The target is a DUF3303 domain-containing protein from unclassified Chlamydiota.

Target sequence: MKTLLFATFLKPGMLNAYKQFTAEITGPRKAEYKELLKRYGLKTVKVWHENLAGKDYVMIVHDAEDDALERLKNWISSTHPFDLWFGDHLNKCYEKFPEPSHLLFKFDLGN

Starting binder sequence: SEEREAEEEVREQAEDFLRKAKGLSREQLRSFLRNYIWYIKSSGVSKEFQEEILKELAKAVGISSEEVEEIVEEV

The predicted pose of the binder on its target:
């Protein structure tokens, strides 16, 4: 099990559209979103939003299976109808195609 | 080199795109192409390489240069 972090600025003016998208995948389209997460080995999702220097910035955190990054390489070339719909909403809202963040530091307090 | 490695990865994804584009409806193909163009724009390869790859993909799937340019502006 790994933690994955993706982060990107939203395109200007896209925060409300992004919120509507997140409401759709946690509400009416939740079952399809759960199947997407399973396809790519993603166990959880948390999204954080900050305003940084006047821009909207989002951080997406997953607990994920060890092979999730390898499986996610297949996402860009998915022809699954829900994945296409999902990708359309992401490329509308995100300034850049998100790349996984590099872990700089990990420290576990332990027992 | 790192630039050559990024170009090789983009070419591999382009080949996969072409294999999977068969059998898609026109609407599905447009969404599929949008996602791929978005990936290329963010890939770090040169603008010239992006244009070359996109010309090849557009020709292969029968999408006009004008439509590709519209998508590039949108994503």
């Amino acid at each position: 099990m790994k933690t994955l972090l993706f982060a990107t600025f939203l395109k200007p003016g896209m925060l409300n559209a992004y919120k509507q998208f997140t409401a759709e995948i946690t509400g009416p389209r939740k079952a399809e979103y759960k199947e997407l997460l399973k396809r790519y080995g993603l166990k959880t999702v948390k999204v954080w939003h900050e305003n940084l220097a006047g821009k909207d910035y989002v951080m997406i955190v997953h607990d994920a299976e060890d092979d999730a990054l390898e499986r996610l390489k297949n996402w860009i070339s998915s022809t699954h109808p829900f994945d296409l719909w999902f990708g359309d909403h992401l490329n509308k809202c995100y300034e850049k195609f998100p790349e996984p963040s590099h872990l700089l530091f990990k420290f576990d307090l332990g027992n | 080199s790192e630039e050559r490695e990024a170009e090789e990865e983009v070419r591999e994804q382009a080949e996969d795109f072409l294999r999977k584009a068969k059998g898609l409806s026109r609407e599905q193909l447009r969404s599929f192409l949008r996602n791929y163009i978005w990936y290329i724009k963010s890939s770090g390869v040169s603008k010239e390489f992006q244009e070359e790859i996109l010309k090849e993909l557009a020709k292969a799937v029968g999408i006009s240069s004008e439509e590709v340019e519209e998508i590039v502006e949108e994503v």

None of these binders has been made or tested, so every structure and effect on binding is a prediction.

Problem. In the starting design, R34 on the binder's second helix forms a salt bridge with target D88 and a hydrogen bond to target N91. What does R34V do?

Solution. The variant ranks worse, and the prediction cannot place it on the target with confidence. Valine is short and uncharged, so it can replace neither interaction, which probably explains the drop.

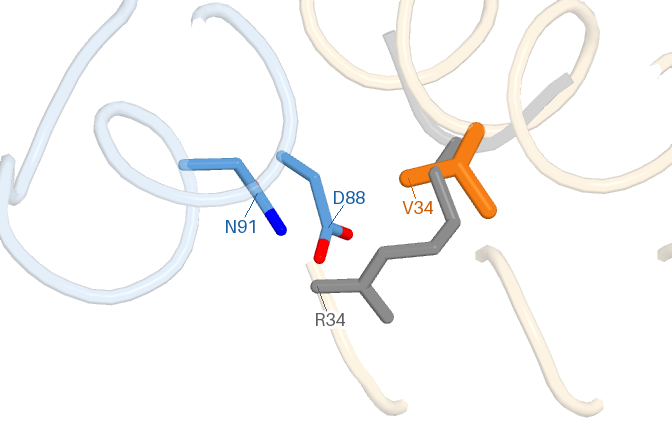
R34V is shown near target D88 and N91, with the old side chain gray, the new one orange and the target's residues blue. Each close-up shows one of several predicted models, with close polar atoms joined by dashes; only those that persist from model to model count as bonds in the text.

Problem. Further along that helix, binder Y39 rests against target I76 and F97. How does Y39I fare?

Solution. It comes out behind in the prediction, with no reliable binding arrangement. Isoleucine is hydrophobic, but it may lack the reach and broad face with which a ring covers these target residues.

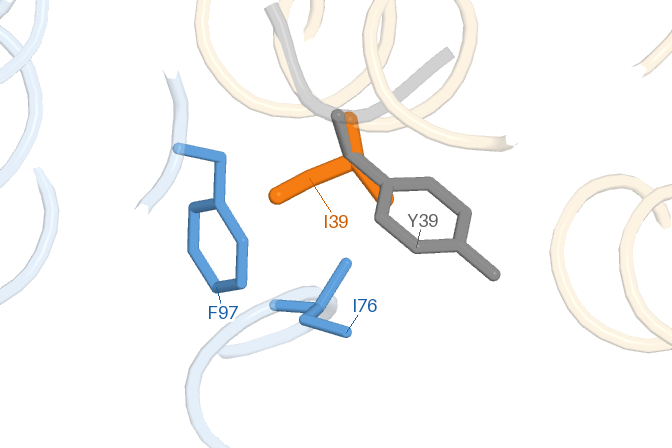
Y39I is shown with target I76 and F97.

Problem. Binder R34 pairs with target D88 and hydrogen-bonds to N91. What follows from R34P?

Solution. This variant ranks far worse, and its position on the target is uncertain. Proline removes the charge, as valine does, and also lacks the backbone NH that a helix needs. It likely distorts the helix that carries most of the interface.

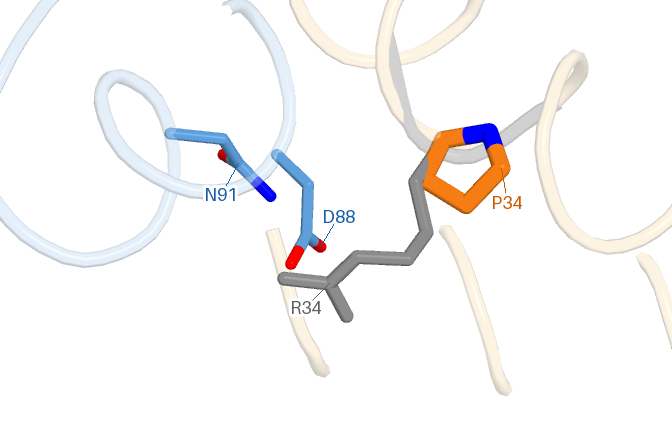
R34P is shown with target D88 and N91.

Problem. Can R34Y, with a ring and a hydroxyl, take over the arginine's bonds to target D88 and N91?

Solution. It ranks worse than the starting design. Y34 lies against both residues and has a backbone hydrogen bond with N91, but the salt bridge is gone. Binder Q13 picks up contacts with target K73, I76 and S77, while binder F32 loses target T79 and L84, and binder W38 loses target W75. Touching D88 is apparently no substitute for pairing with its charge.

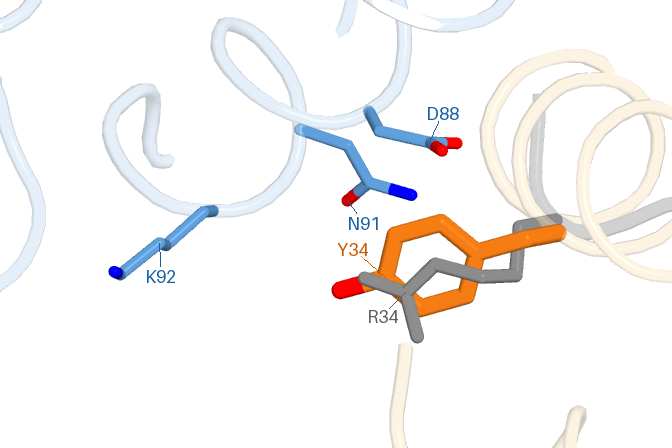
R34Y is shown with target D88, N91 and K92.

Problem. Binder S42, also on the second helix, touches target F97 and hydrogen-bonds to its backbone. What happens with S42Y?

Solution. The variant comes out ahead in the prediction and becomes the current lead. Y42 hydrogen-bonds to the backbone of target E95 and lies against K96 and F97. The larger side chain probably helps by covering more of this target loop.

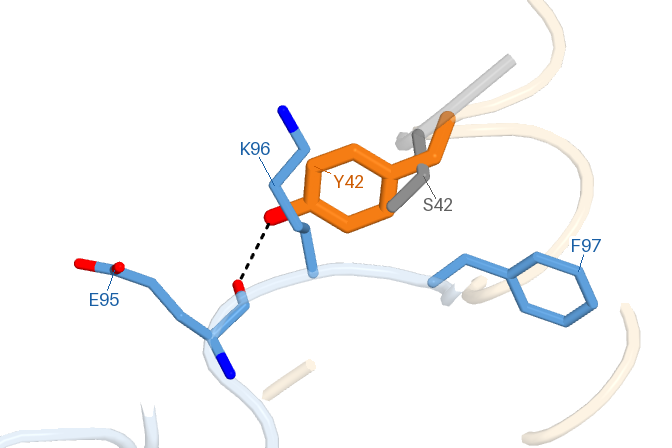
S42Y is shown with target E95, K96 and F97.

Problem. On the binder's first helix, K20 touches target S77 and hydrogen-bonds to both its side chain and its backbone. How does K20Y compare with the current lead?

Solution. The two rank about level, so the mutation is not kept. Y20 still touches S77, without the hydrogen bonds. Binder D16 also loses its bond to S77, while binder N35 gains contact with target W75. These changes may offset each other, or the lysine's bonds may be worth little.

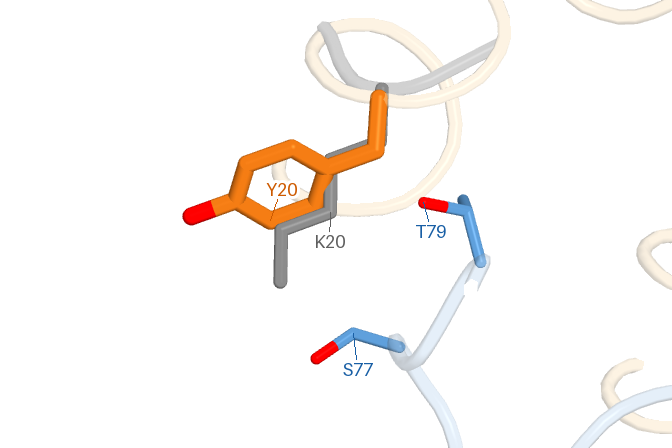
K20Y is shown with target S77 and T79.

Problem. Binder W38, in the middle of the second helix, sits among target W75, L90, N91, Y94, K96, F97 and P98. What is the effect of W38N?

Solution. It ranks worse. N38 hydrogen-bonds to N91 and keeps contact with only N91 and F97. Binder D16 and R34 lose their hydrogen bonds to target S77 and N91 respectively, and binder Y39 loses F97. A small polar group probably cannot make up for the nonpolar surface that tryptophan buries here.

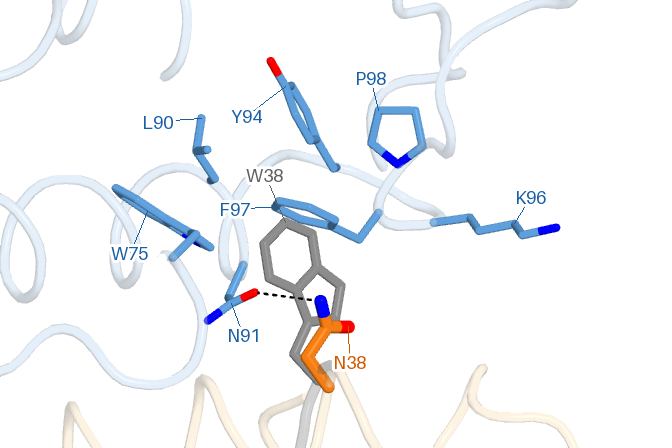
W38N is shown with target W75, L90, N91, Y94, K96, F97 and P98.

Problem. Binder Y39 lies against target I76 and F97. Where does Y39W rank?

Solution. It ranks better and joins S42Y in the current lead. W39 touches the same residues, and binder F32 loses contact with target S78, so the contacts alone do not explain the gain. A broader ring may cover this hydrophobic patch more fully, which would also fit the result with isoleucine.

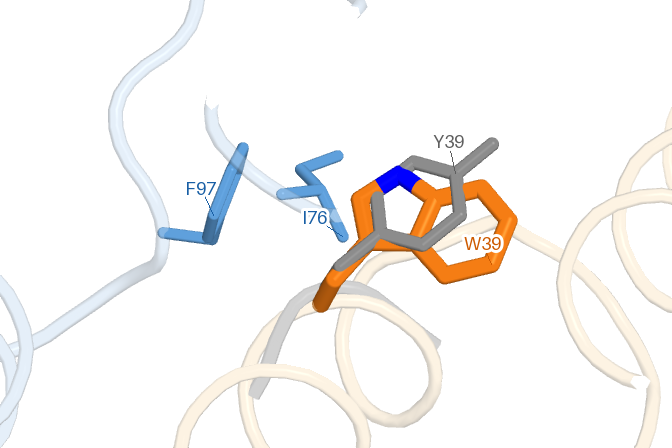
Y39W is shown with target I76 and F97.

Problem. Binder Y42 hydrogen-bonds to the backbone of target E95 and leans on K96 and F97. What does Y42I change?

Solution. The ranking is about the same, and tyrosine stays. I42 touches target F97 and E99. Binder F32 regains target S78, and binder N35 hydrogen-bonds to the backbone of target W75. The bond to E95 therefore seems dispensable, and what tyrosine offers over serine may be mainly nonpolar bulk beside F97.

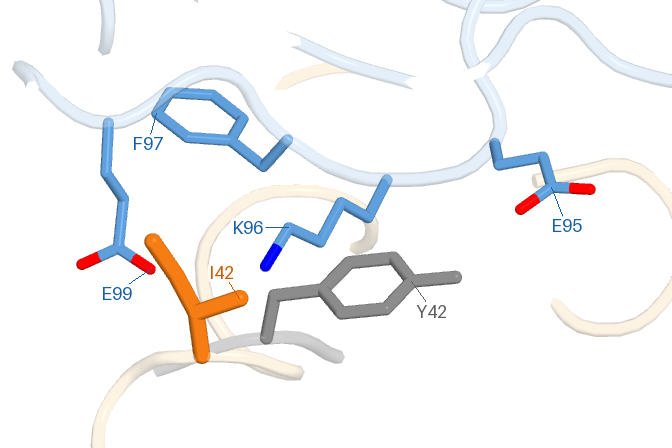
Y42I is shown with target E95, K96, F97 and E99.

Problem. Binder S31, early in the second helix, touches target L84 and hydrogen-bonds to D88. How does S31F do?

Solution. It comes out far behind in the prediction, which finds no trustworthy placement for it. Phenylalanine cannot bond to D88 as the hydroxyl does, and it is probably too large for a spot where the binder and target helices come close.

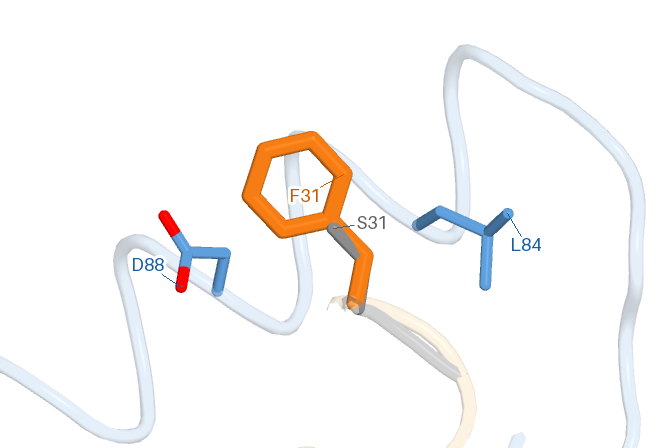
S31F is shown with target L84 and D88.

Problem. In the current lead, which carries Y39W/S42Y, binder K20 hydrogen-bonds to the side chain and backbone of target S77 and touches T79. What does K20Y do in this setting?

Solution. This time it ranks worse. Y20 only grazes S77 and T79, whereas earlier it rested against S77, so it may now offer less in return for the lost hydrogen bonds. The same mutation can fare differently once other positions change.

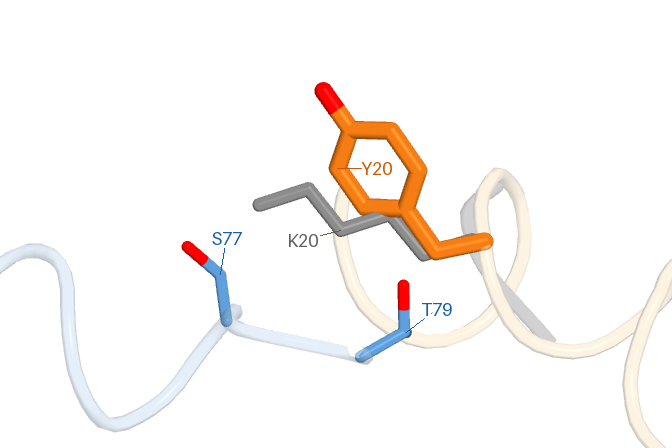
K20Y is shown with target S77 and T79.

Problem. Binder N35, on the second helix, hydrogen-bonds to the backbone of target I76. What comes of N35K?

Solution. The variant ranks better, making Y39W/S42Y/N35K the current lead. K35 hydrogen-bonds to the backbone of target W75 and S78 and lies along W75 and I76. Binder K20 loses target T79, and binder V75 loses target N91. Lysine likely suits the site because its amine can reach backbone carbonyls while its carbon chain meets nonpolar side chains.

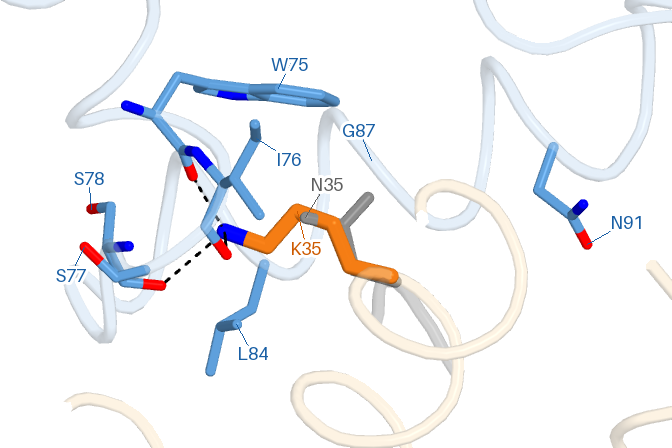
N35K is shown with target W75, I76, S77, S78, L84, G87 and N91.

Problem. Binder K20 now touches target S77, still hydrogen-bonding to its side chain and backbone. What about K20N?

Solution. It comes out ahead in the prediction and is carried into the current lead. N20 keeps only the backbone bond to S77. Binder D16 loses its hydrogen bond to S77, and binder Q13 gains one to the backbone of target K73. The contacts give no clear reason for the gain, though a short amide may hold the backbone bond, which tyrosine lacks, with less flexibility to give up than lysine.

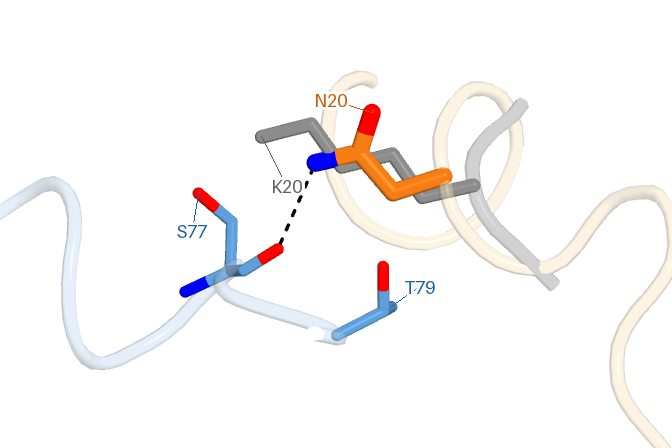
K20N is shown with target S77 and T79.

Problem. Binder R34 retains its salt bridge with target D88 in the current lead, but no longer hydrogen-bonds to N91. How does R34Y fare here?

Solution. It ranks far worse. Y34 rests against D88 and N91 with no charge to pair. Binder K35 trades packing on target I76 for a bond to its backbone, and binder D16 loses contact with target S77. With valine, proline and tyrosine all behind arginine, the salt bridge is the likeliest common cause.

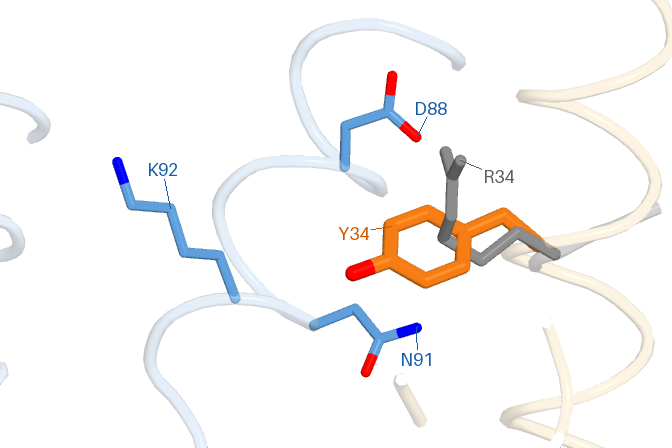
R34Y is shown with target D88, N91 and K92.

Problem. Binder F17, on the first helix, has no steady contact with the target. Does F17V matter?

Solution. It does: the variant ranks worse. V17 just brushes target S77. Binder D16 loses S77, binder K35 again swaps packing on target I76 for a backbone bond, and binder Y36 comes against I76. The phenylalanine may support the binder's own helix packing, so that shrinking it shifts the residues that meet the target.

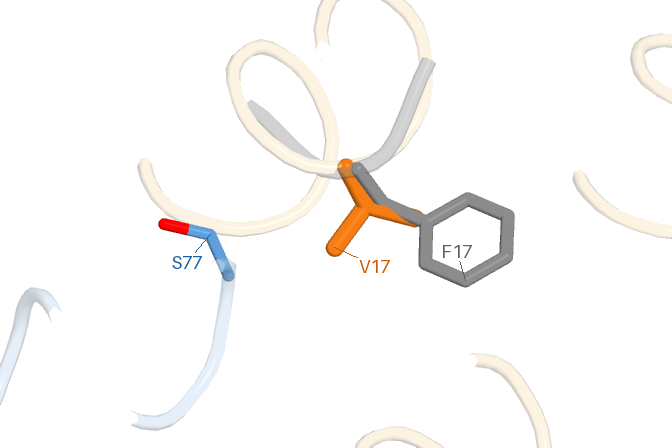
F17V is shown with target S77.

Problem. Binder Q28, near the start of the second helix, rests on target L84. What does Q28Y bring?

Solution. It comes out behind in the prediction, so glutamine stays. Y28 touches target P81 as well as L84, while binder D16 loses target S77. The contacts do not settle why, but the ring may nudge the binder out of its best alignment.

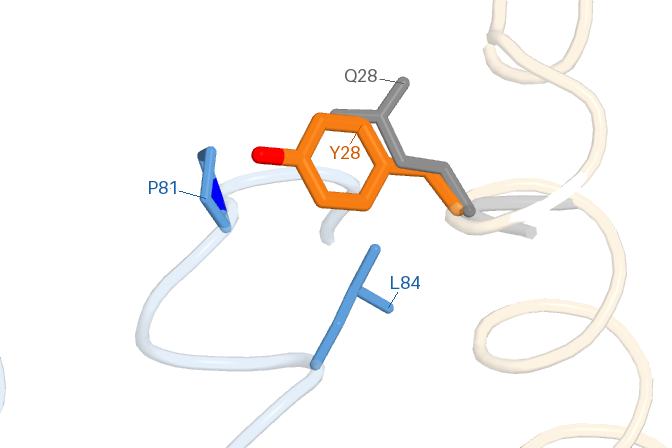
Q28Y is shown with target P81 and L84.

The best design overall carries K20N/N35K/Y39W/S42Y. It ranks far better than the starting design, and its interface is predicted with confidence.

Final binder sequence: SEEREAEEEVREQAEDFLRNAKGLSREQLRSFLRKYIWWIKYSGVSKEFQEEILKELAKAVGISSEEVEEIVEEV

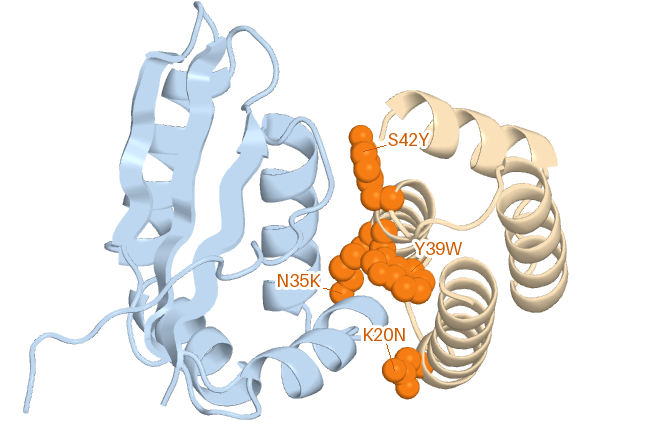
The whole final complex is shown with the target pale blue, the binder pale orange and the side chains that differ from the start as orange spheres.

What does this target want from a binder? The predictions favor a helix that presents large nonpolar side chains around target F97. Binder W38 covers the patch from target L90 to P98, binder W39 spans target I76 and F97, and position 42 takes tyrosine or isoleucine about equally well. On the same helix, they favor arginine at 34 and a small serine at 31, both bonding to target D88, and lysine at 35 reaching the backbone of target W75 and S78. Binder F32 lies on target S77, T79 and L84, though no variant tests it.

On the binder's first helix, the predictions favor asparagine at 20 for the backbone of target S77, and phenylalanine at 17 even though it has no steady target contact. They argue against removing the charge at 34, especially with proline, against replacing the rings at 38 and 39 with smaller side chains, and against adding aromatic bulk at binder positions 20, 28 or 31.